# Reading the interface between a nanobody and a DUF433 protein

The target, a DUF433 domain-containing protein from Protofrankia: MRFTRITVNPAQMGGVPCPRGLRIPVATVVGTIADRMAVGEITSELPELTAEDVREALLFAAEAVREQQLPLLAGA

The starting nanobody: QVQLVESGGGLVQAGGSLRLSCAASGFTGGILRWAWYRQAPGKEREWVAAIRSSSGSARYADSVKGRFTISRDNAKNTVYLQMNSLKPEDTAVYYCNVLLRDSDGYVGRYWGQGTQVTVSA

Structure prediction before any mutation:
């Protein structure tokens, strides 16, 4: 699966995936959804994000989890 | 390191009131959003209330509307939860949560350690 909006820059935040080079990790975006923020609330608090950025961050995280062949992560 | 310290929890009779506070420290930049969550034993953590730091616009879960009021003091980097007309079902550990943008532009989410609220019949 290709993610046209997610970037990884090793010089930025240790290379964590971020939408379009923003300083907002995919993990932060996924976390705001887990915190039960509506997409409209997320984009209001983080106006540089679009609804498509949020959607693609969720898809990226789903793919990353699917590709891990480990059992449970320790402490996950 | 970002630290969130909740306080104001305790034991209170049904119908009583408590005021929770959460003080944030150890960061540069600013808090975008404060929120309170709670977790009762054997239940999943649930959202209670949120407030936008800039506008002060507040939202509440249906279960607490009319009884709880969230507020913040930007000068003190502190959020409050005024809890009135408390019921036994409000018994939970209450957690403070922030969405924060630091001076480098990094956006992160942070949680406090929680404060216990126990409402006796």
């Amino acid at each position: 699966m290709r993610f046209t909006r997610i970037t990884v820059n090793p010089a930025q935040m240790g290379g964590v995936p971020c939408p379009r080079g923003l300083r907002i990790p995919v993990a932060t975006v996924v976390g705001t959804i887990a915190d039960r923020m509506a997409v409209g609330e997320i984009t209001s608090e983080l106006p540089e994000l679009t609804a498509e950025d949020v959607r693609e961050a969720l898809l990226f995280a789903a793919e990353a989890v699917r590709e891990q062949q480990l059992p449970l992560l320790a402490g996950a | 390191q970002v630290q969130l310290v909740e306080s104001g929890g305790g034991l209170v009779q049904a119908g009583g009131s408590l005021r929770l506070s959460c003080a944030a420290s150890g960061f540069t930049g600013g808090i975008l959003r404060w929120a309170w969550y709670r977790q009762a034993p054997g239940k999943e953590r649930e959202w209670v209330a949120a407030i936008r730091s800039s506008s002060g616009s507040a939202r509440y879960a249906d279960s607490v509307k009319g009884r709880f009021t969230i507020s913040r003091d930007n000068a003190k980097n502190t959020v409050y939860l005024q809890m009135n007309s408390l019921k036994p079902e409000d018994t939970a550990v209450y957690y403070c949560n922030v969405l924060l943008r630091d001076s480098d532009g990094y956006v992160g989410r942070y949680w406090g350690q929680g404060t216990q609220v126990t409402v006796s019949a």

The site combines helical target residues (Thr28, Gly31, Thr32, Asp35, Glu41, Glu45) with loop residues, including Met13, Arg23, Ile24, Pro25, Arg36, Met37, Leu46 and Glu48. Numbering is sequential along each chain, not by an antibody scheme.

Nothing here is measured; every structure and outcome is a prediction. Each mutant alters the nanobody and is compared with the reference, the best design so far.

## 1. Position 106

Q: Tyr106, in CDR3, rests on target Met13. Is p.Tyr106Ser an upgrade?

A: No, a predicted sidegrade. Serine still touches Met13 and hydrogen-bonds to target Arg23, which also forms a salt bridge with binder Asp104. These polar contacts may offset the lost ring.

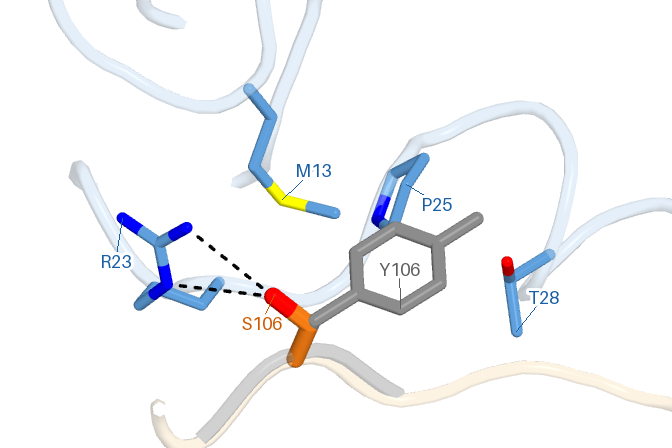
The p.Tyr106Ser mutation near Met13 and Arg23, with the old side chain gray, the new one orange and target residues blue. Here and below, any dashes link polar atoms that lie close in one sampled model; the text counts only contacts that most of the models share.

## 2. Positions 32, 33 and 109

Q: Leu32 grazes target Glu45 and Leu46. Arg33 meets target Met37 and pairs with Glu41; Arg109 lies along target Thr28, Gly31 and Thr32 and pairs with Asp35. Do p.Leu32Ile, p.Arg33Tyr and p.Arg109Lys together improve, impair or maintain binding?

A: They likely maintain it. Ile32 packs more closely, Tyr33 trades its salt bridge for a hydrogen bond to Asp35, and Lys109 keeps its charge pairing but covers less helix. Gains and losses may cancel.

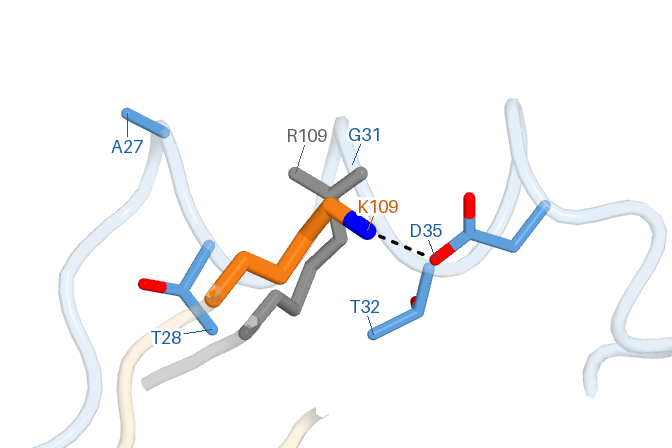
The p.Arg109Lys mutation near target Gly31 and Asp35.

## 3. Position 101

Q: Arg101 forms a salt bridge with target Glu48. How does p.Arg101Ser compare with the reference?

A: Its predicted affinity falls short. Short, neutral serine makes no lasting target contact, suggesting that the charge pair matters.

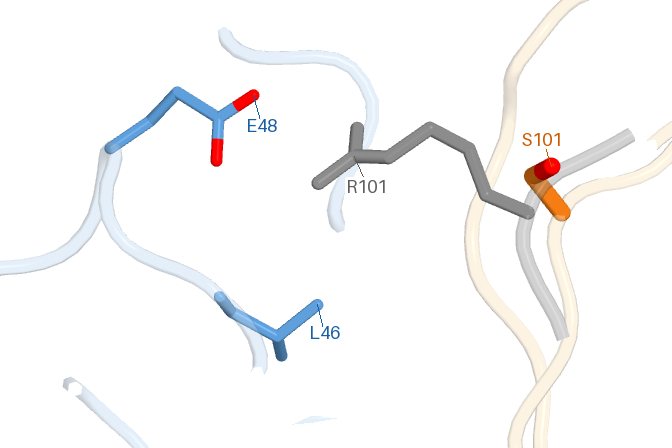
The p.Arg101Ser mutation near target Leu46 and Glu48.

## 4. Position 97

Q: Asn97 only brushes target Asp35. Is binding enhanced by p.Asn97Met?

A: No, predicted binding is essentially unaltered. Methionine packs on Asp35, but binder Tyr37 loses its hydrogen bond there and binder Arg33 its salt bridge, perhaps cancelling the gain.

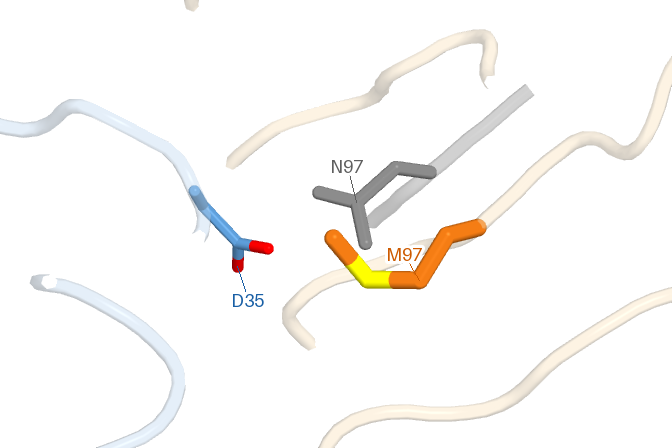
The p.Asn97Met mutation beside target Asp35.

## 5. Position 97

Q: Starting again from Asn97 and its faint contact with target Asp35, does p.Asn97Tyr leave binding intact?

A: No, it impairs predicted binding. Tyrosine both packs against Asp35 and hydrogen-bonds to it, so the contacts do not explain the loss.

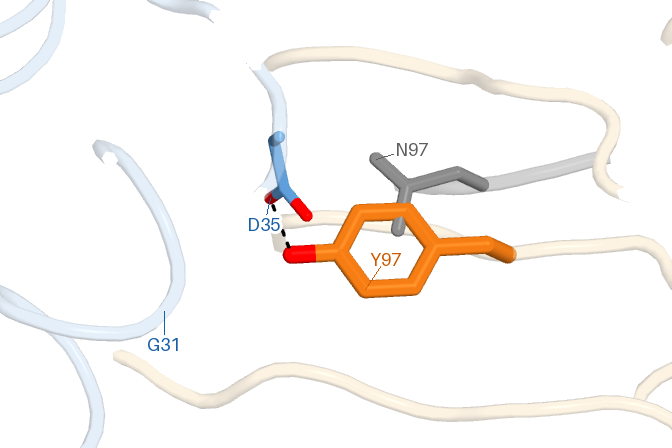
The p.Asn97Tyr mutation near target Gly31 and Asp35.

## 6. Positions 52, 99 and 109

Q: Arg52 pairs with target Glu45, Leu99 packs on target Leu46, and Arg109 pairs with target Asp35. Is combining p.Arg52Asn, p.Leu99Asp and p.Arg109Trp an upgrade?

A: No, a large predicted downgrade, with no reliable placement on the target. Removing positive charges and adding a negative one plausibly suits this acidic surface poorly, but no single mutation can be blamed.

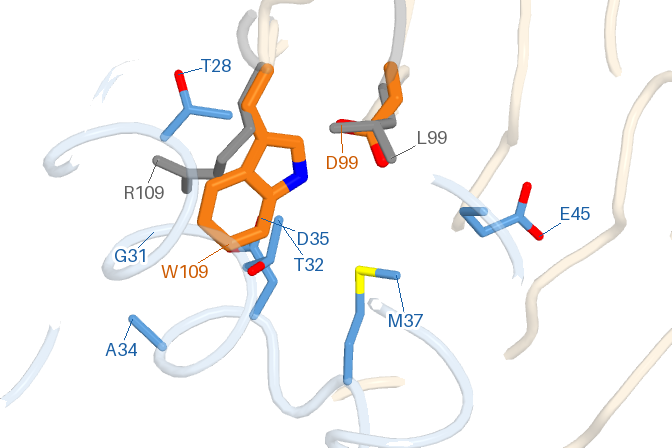
The p.Arg109Trp and p.Leu99Asp mutations, laid onto the earlier design's pose, near target Thr32, Asp35 and Glu45.

## 7. Position 109

Q: Besides pairing with target Asp35 and lining the helix, Arg109 hydrogen-bonds to the Gly31 backbone. Does p.Arg109Tyr improve, impair or maintain binding?

A: It likely improves it, and becomes the reference. Tyrosine packs on target Thr28, Gly31 and Asp35, and hydrogen-bonds to Asp35 and the Gly31 and Thr32 backbones. A flat ring probably suits the surface glycine leaves open. Binder Arg33 now pairs with Asp35, and Leu32 settles against target Glu45 and Leu46.

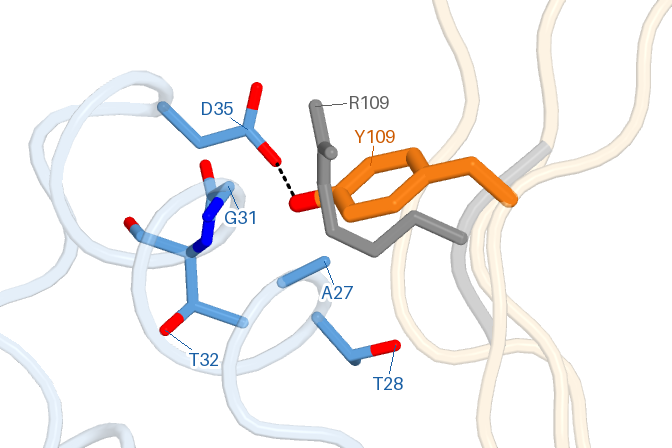
The p.Arg109Tyr mutation near target Thr28, Gly31, Thr32 and Asp35.

## 8. Position 108

Q: Gly108 scarcely reaches target Thr28. How does p.Gly108Leu compare with the reference?

A: Its predicted affinity falls far short. Leucine only grazes target Met13 and Thr28, while binder Leu32 loses its packing. Perhaps binder Tyr106, already on Met13, leaves too little room.

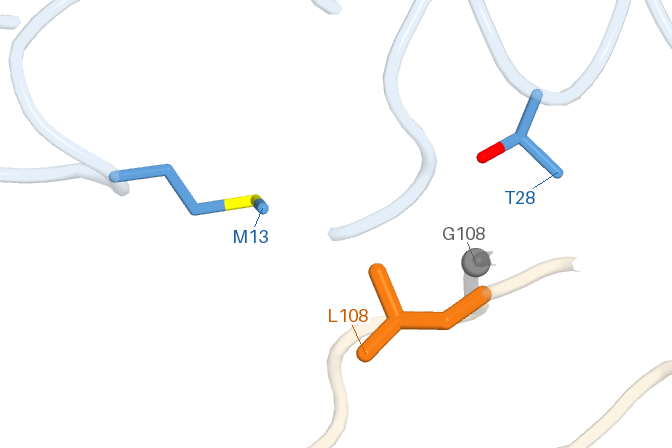
The p.Gly108Leu mutation near target Met13 and Thr28.

## 9. Positions 53, 106 and 108

Q: Ser53 has no stable target contact, Tyr106 covers target Gln12, Met13 and Arg23, and Gly108 skims target Thr28. Is binding enhanced by p.Ser53His, p.Tyr106Ser and p.Gly108Leu together?

A: Yes, predicted binding is enhanced, and all three are carried forward. Ser106 hydrogen-bonds to Arg23, Leu108 packs on target Met13 and Pro25, and His53 stays uninvolved. Shrinking residue 106 may make room for leucine, though this mutant cannot apportion credit.

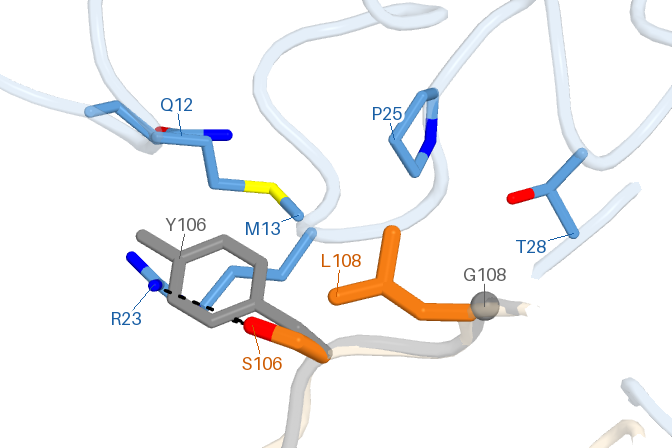
The p.Tyr106Ser and p.Gly108Leu mutations near target Met13, Arg23 and Pro25.

## 10. Position 55

Q: Ser55, in CDR2, makes no lasting target contact. Does p.Ser55Thr leave binding intact?

A: Yes, essentially untouched in the prediction. Threonine also stays clear, so its extra methyl probably has nothing to act on.

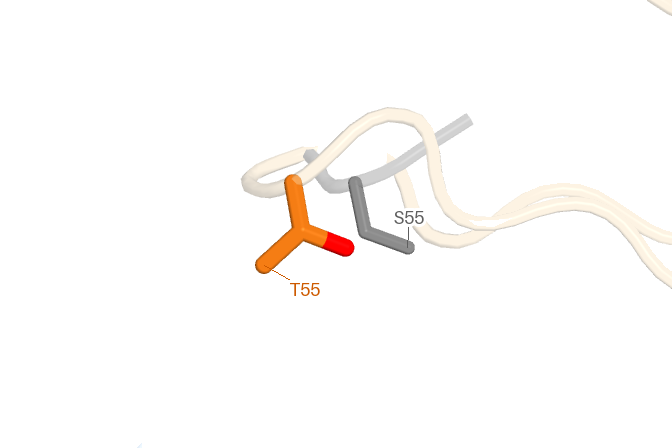
The p.Ser55Thr mutation, with no target residue close enough to draw.

## 11. Position 108

Q: Leu108 sits against target Met13 and Pro25. Is p.Leu108Gly an upgrade?

A: No, a large predicted downgrade. Glycine merely brushes target Thr28, and binder Ser106 moving onto Met13 does not compensate. This reversion isolates leucine's value: harmful in mutant 8, it matters greatly here, probably through hydrophobic packing.

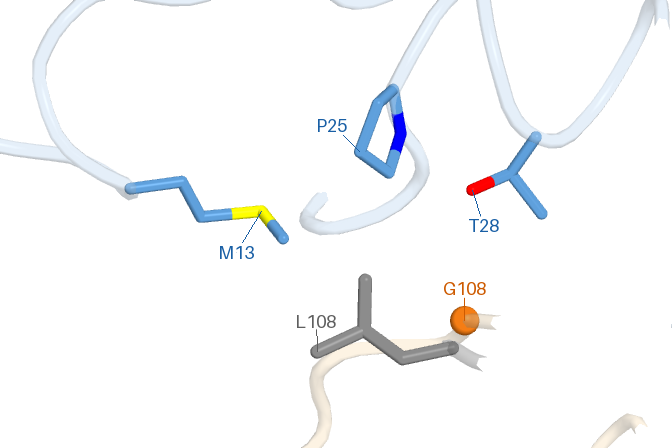
The p.Leu108Gly mutation near target Met13, Pro25 and Thr28.

## 12. Position 106

Q: Ser106 hydrogen-bonds to target Arg23. Does p.Ser106Arg improve, impair or maintain binding?

A: It likely impairs it severely. Arginine packs on target Met13 and Arg23 but brings positive charges together. Repulsion and crowding beside binder Leu108 are both plausible causes.

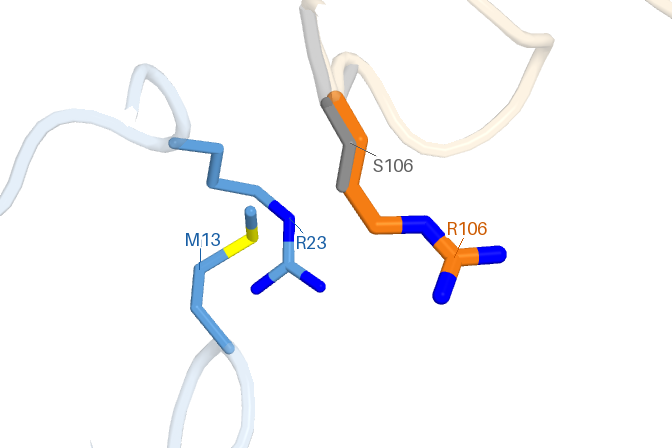
The p.Ser106Arg mutation near target Met13 and Arg23.

## 13. Positions 54, 105 and 107

Q: Ser54 hydrogen-bonds to target Glu45, and Gly105 grazes target Arg23. Val107 packs on target Ile24, Thr28 and Leu46 and bonds backbone to backbone with Arg23. How does the mutant combining p.Ser54Thr, p.Gly105Arg and p.Val107Pro compare with the reference?

A: Its predicted affinity falls far short. Thr54 and Arg105 hold no target contact. Pro107 keeps the packing but, lacking an amide hydrogen, loses the Arg23 bond; binder Asp104 loses its backbone bond there too. Disrupted backbone pairing is a plausible but unisolated cause.

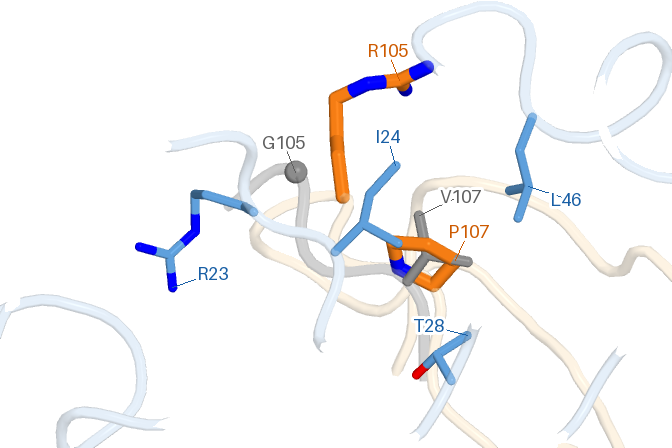
The p.Val107Pro and p.Gly105Arg mutations near target Arg23, Ile24, Thr28 and Leu46.

## 14. Positions 103, 106 and 109

Q: Ser103 has no steady partner, Ser106 bonds to target Arg23, and Tyr109 bonds to target Gly31, Thr32 and Asp35. Is binding enhanced by p.Ser103Arg, p.Ser106Phe and p.Tyr109Ile together?

A: No, predicted binding is greatly diminished. Arg103 finds no partner, Phe106 covers target Gln12, Met13 and Arg23, and Ile109 packs along the helix without hydrogen bonds. Lost polar contacts and renewed bulk at 106 could each contribute.

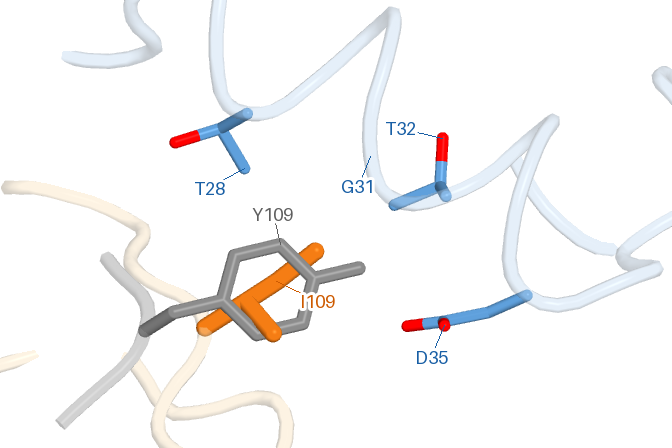
The p.Tyr109Ile mutation near target Thr28, Gly31, Thr32 and Asp35.

## 15. Position 104

Q: Asp104 holds target Arg23 through a backbone hydrogen bond and a salt bridge. Does p.Asp104Asn leave binding intact?

A: Yes, and it improves predicted binding, becoming the reference. Asparagine keeps the backbone bond but loses the salt bridge. Binder Arg33 gains packing on target Met37, while Leu108 leaves target Met13. These contacts do not readily explain the gain.

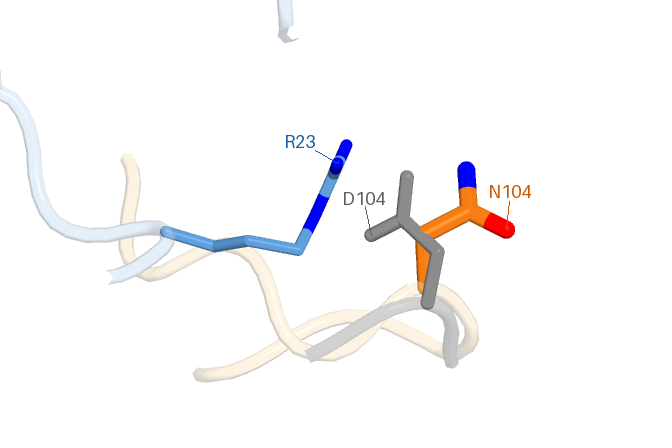
The p.Asp104Asn mutation beside target Arg23.

## 16. Position 59

Q: Arg59 packs against target Arg36 despite their like charges. Is p.Arg59Lys an upgrade?

A: No, a predicted downgrade. Lysine hardly reaches Arg36, and binder Arg33 and Arg52 lose contacts nearby. Arginine's flat guanidinium group may pack in a way lysine cannot.

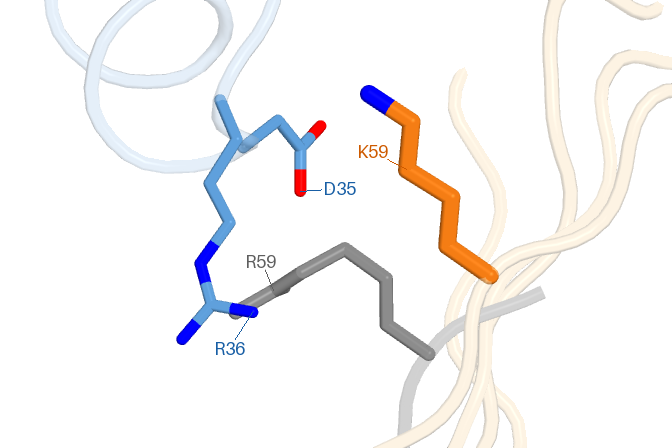
The p.Arg59Lys mutation near target Asp35 and Arg36.

## 17. Position 106

Q: Ser106 still hydrogen-bonds to target Arg23. Does p.Ser106Ala improve, impair or maintain binding?

A: It likely maintains it, so serine stays. Alanine packs on Arg23, and binder Leu108 regains target Met13. Beside leucine, small size seems to matter more than the hydroxyl.

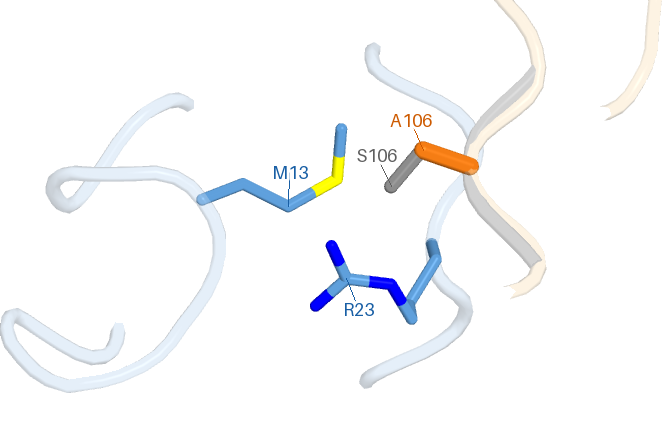
The p.Ser106Ala mutation near target Met13 and Arg23.

## 18. Position 52

Q: Arg52 now pairs with target Glu41, packs on it and Met37, and bonds to the Asp35 and Arg36 backbones. How does p.Arg52Leu compare with the reference?

A: Its predicted affinity falls short. Leucine preserves the packing but offers neither charge nor side-chain hydrogen bonds, which probably explains the loss.

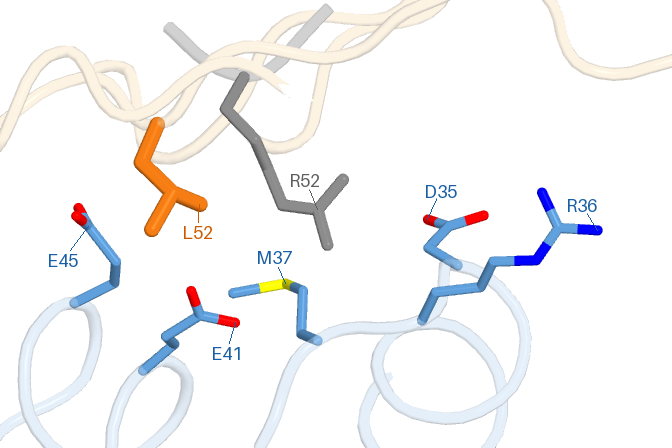
The p.Arg52Leu mutation near target Asp35, Arg36, Met37 and Glu41.

## 19. Positions 104, 106 and 109

Q: Asn104 and Ser106 bond to target Arg23, and Tyr109 to target Gly31, Thr32 and Asp35. Is binding enhanced by p.Asn104Asp, p.Ser106Gly and p.Tyr109Trp together?

A: No, predicted binding is greatly diminished. Asp104 keeps the backbone bond, Gly106 makes only glancing contact, and Trp109 covers the helix but swaps tyrosine's hydrogen bonds for a bond to the target Thr28 backbone. Undoing mutant 15 probably contributes, but the effects cannot be separated.

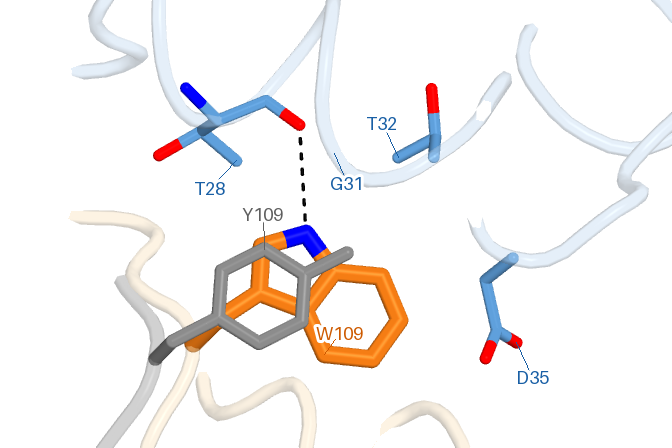
The p.Tyr109Trp mutation near target Thr28, Gly31, Thr32 and Asp35.

## What this target wants

The best design is mutant 15, carrying p.Ser53His, p.Asp104Asn, p.Tyr106Ser, p.Gly108Leu and p.Arg109Tyr. It is predicted to bind far better than the start, with a confidently modelled interface.

Its sequence: QVQLVESGGGLVQAGGSLRLSCAASGFTGGILRWAWYRQAPGKEREWVAAIRHSSGSARYADSVKGRFTISRDNAKNTVYLQMNSLKPEDTAVYYCNVLLRDSNGSVLYYWGQGTQVTVSA

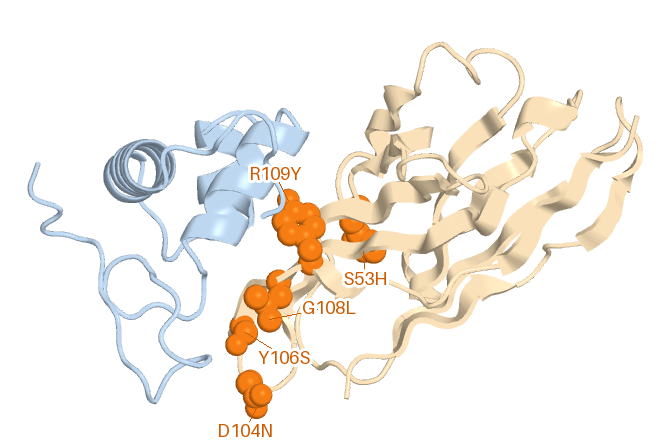
The final complex, with the target pale blue, the binder pale orange and side chains that differ from the start as orange spheres.

The predictions favor an interface built around CDR3. Tyrosine at 109 supplies a ring for target Thr28 and Gly31 and a hydrogen-bonding hydroxyl. Val107 offers hydrophobic packing on target Ile24 and Leu46, with a backbone free to pair with Arg23. Leucine at 108 fits against target Pro25 when residue 106 is small, serine or alanine. At 104, asparagine is preferred to aspartate.

Around this core, they favor arginine at 101 for target Glu48, at 52 for Glu41 and nearby backbone, and at 59 against Arg36. Binder Leu32, Arg33 and Ser54 add contacts, though none is tested alone.

They disfavor arginine at 106, tyrosine at 97, and either bulk at 106 beside Leu108 or glycine at 108 beside Ser106. Proline at 107 and isoleucine or tryptophan at 109 are suspect, but appear only in combinations.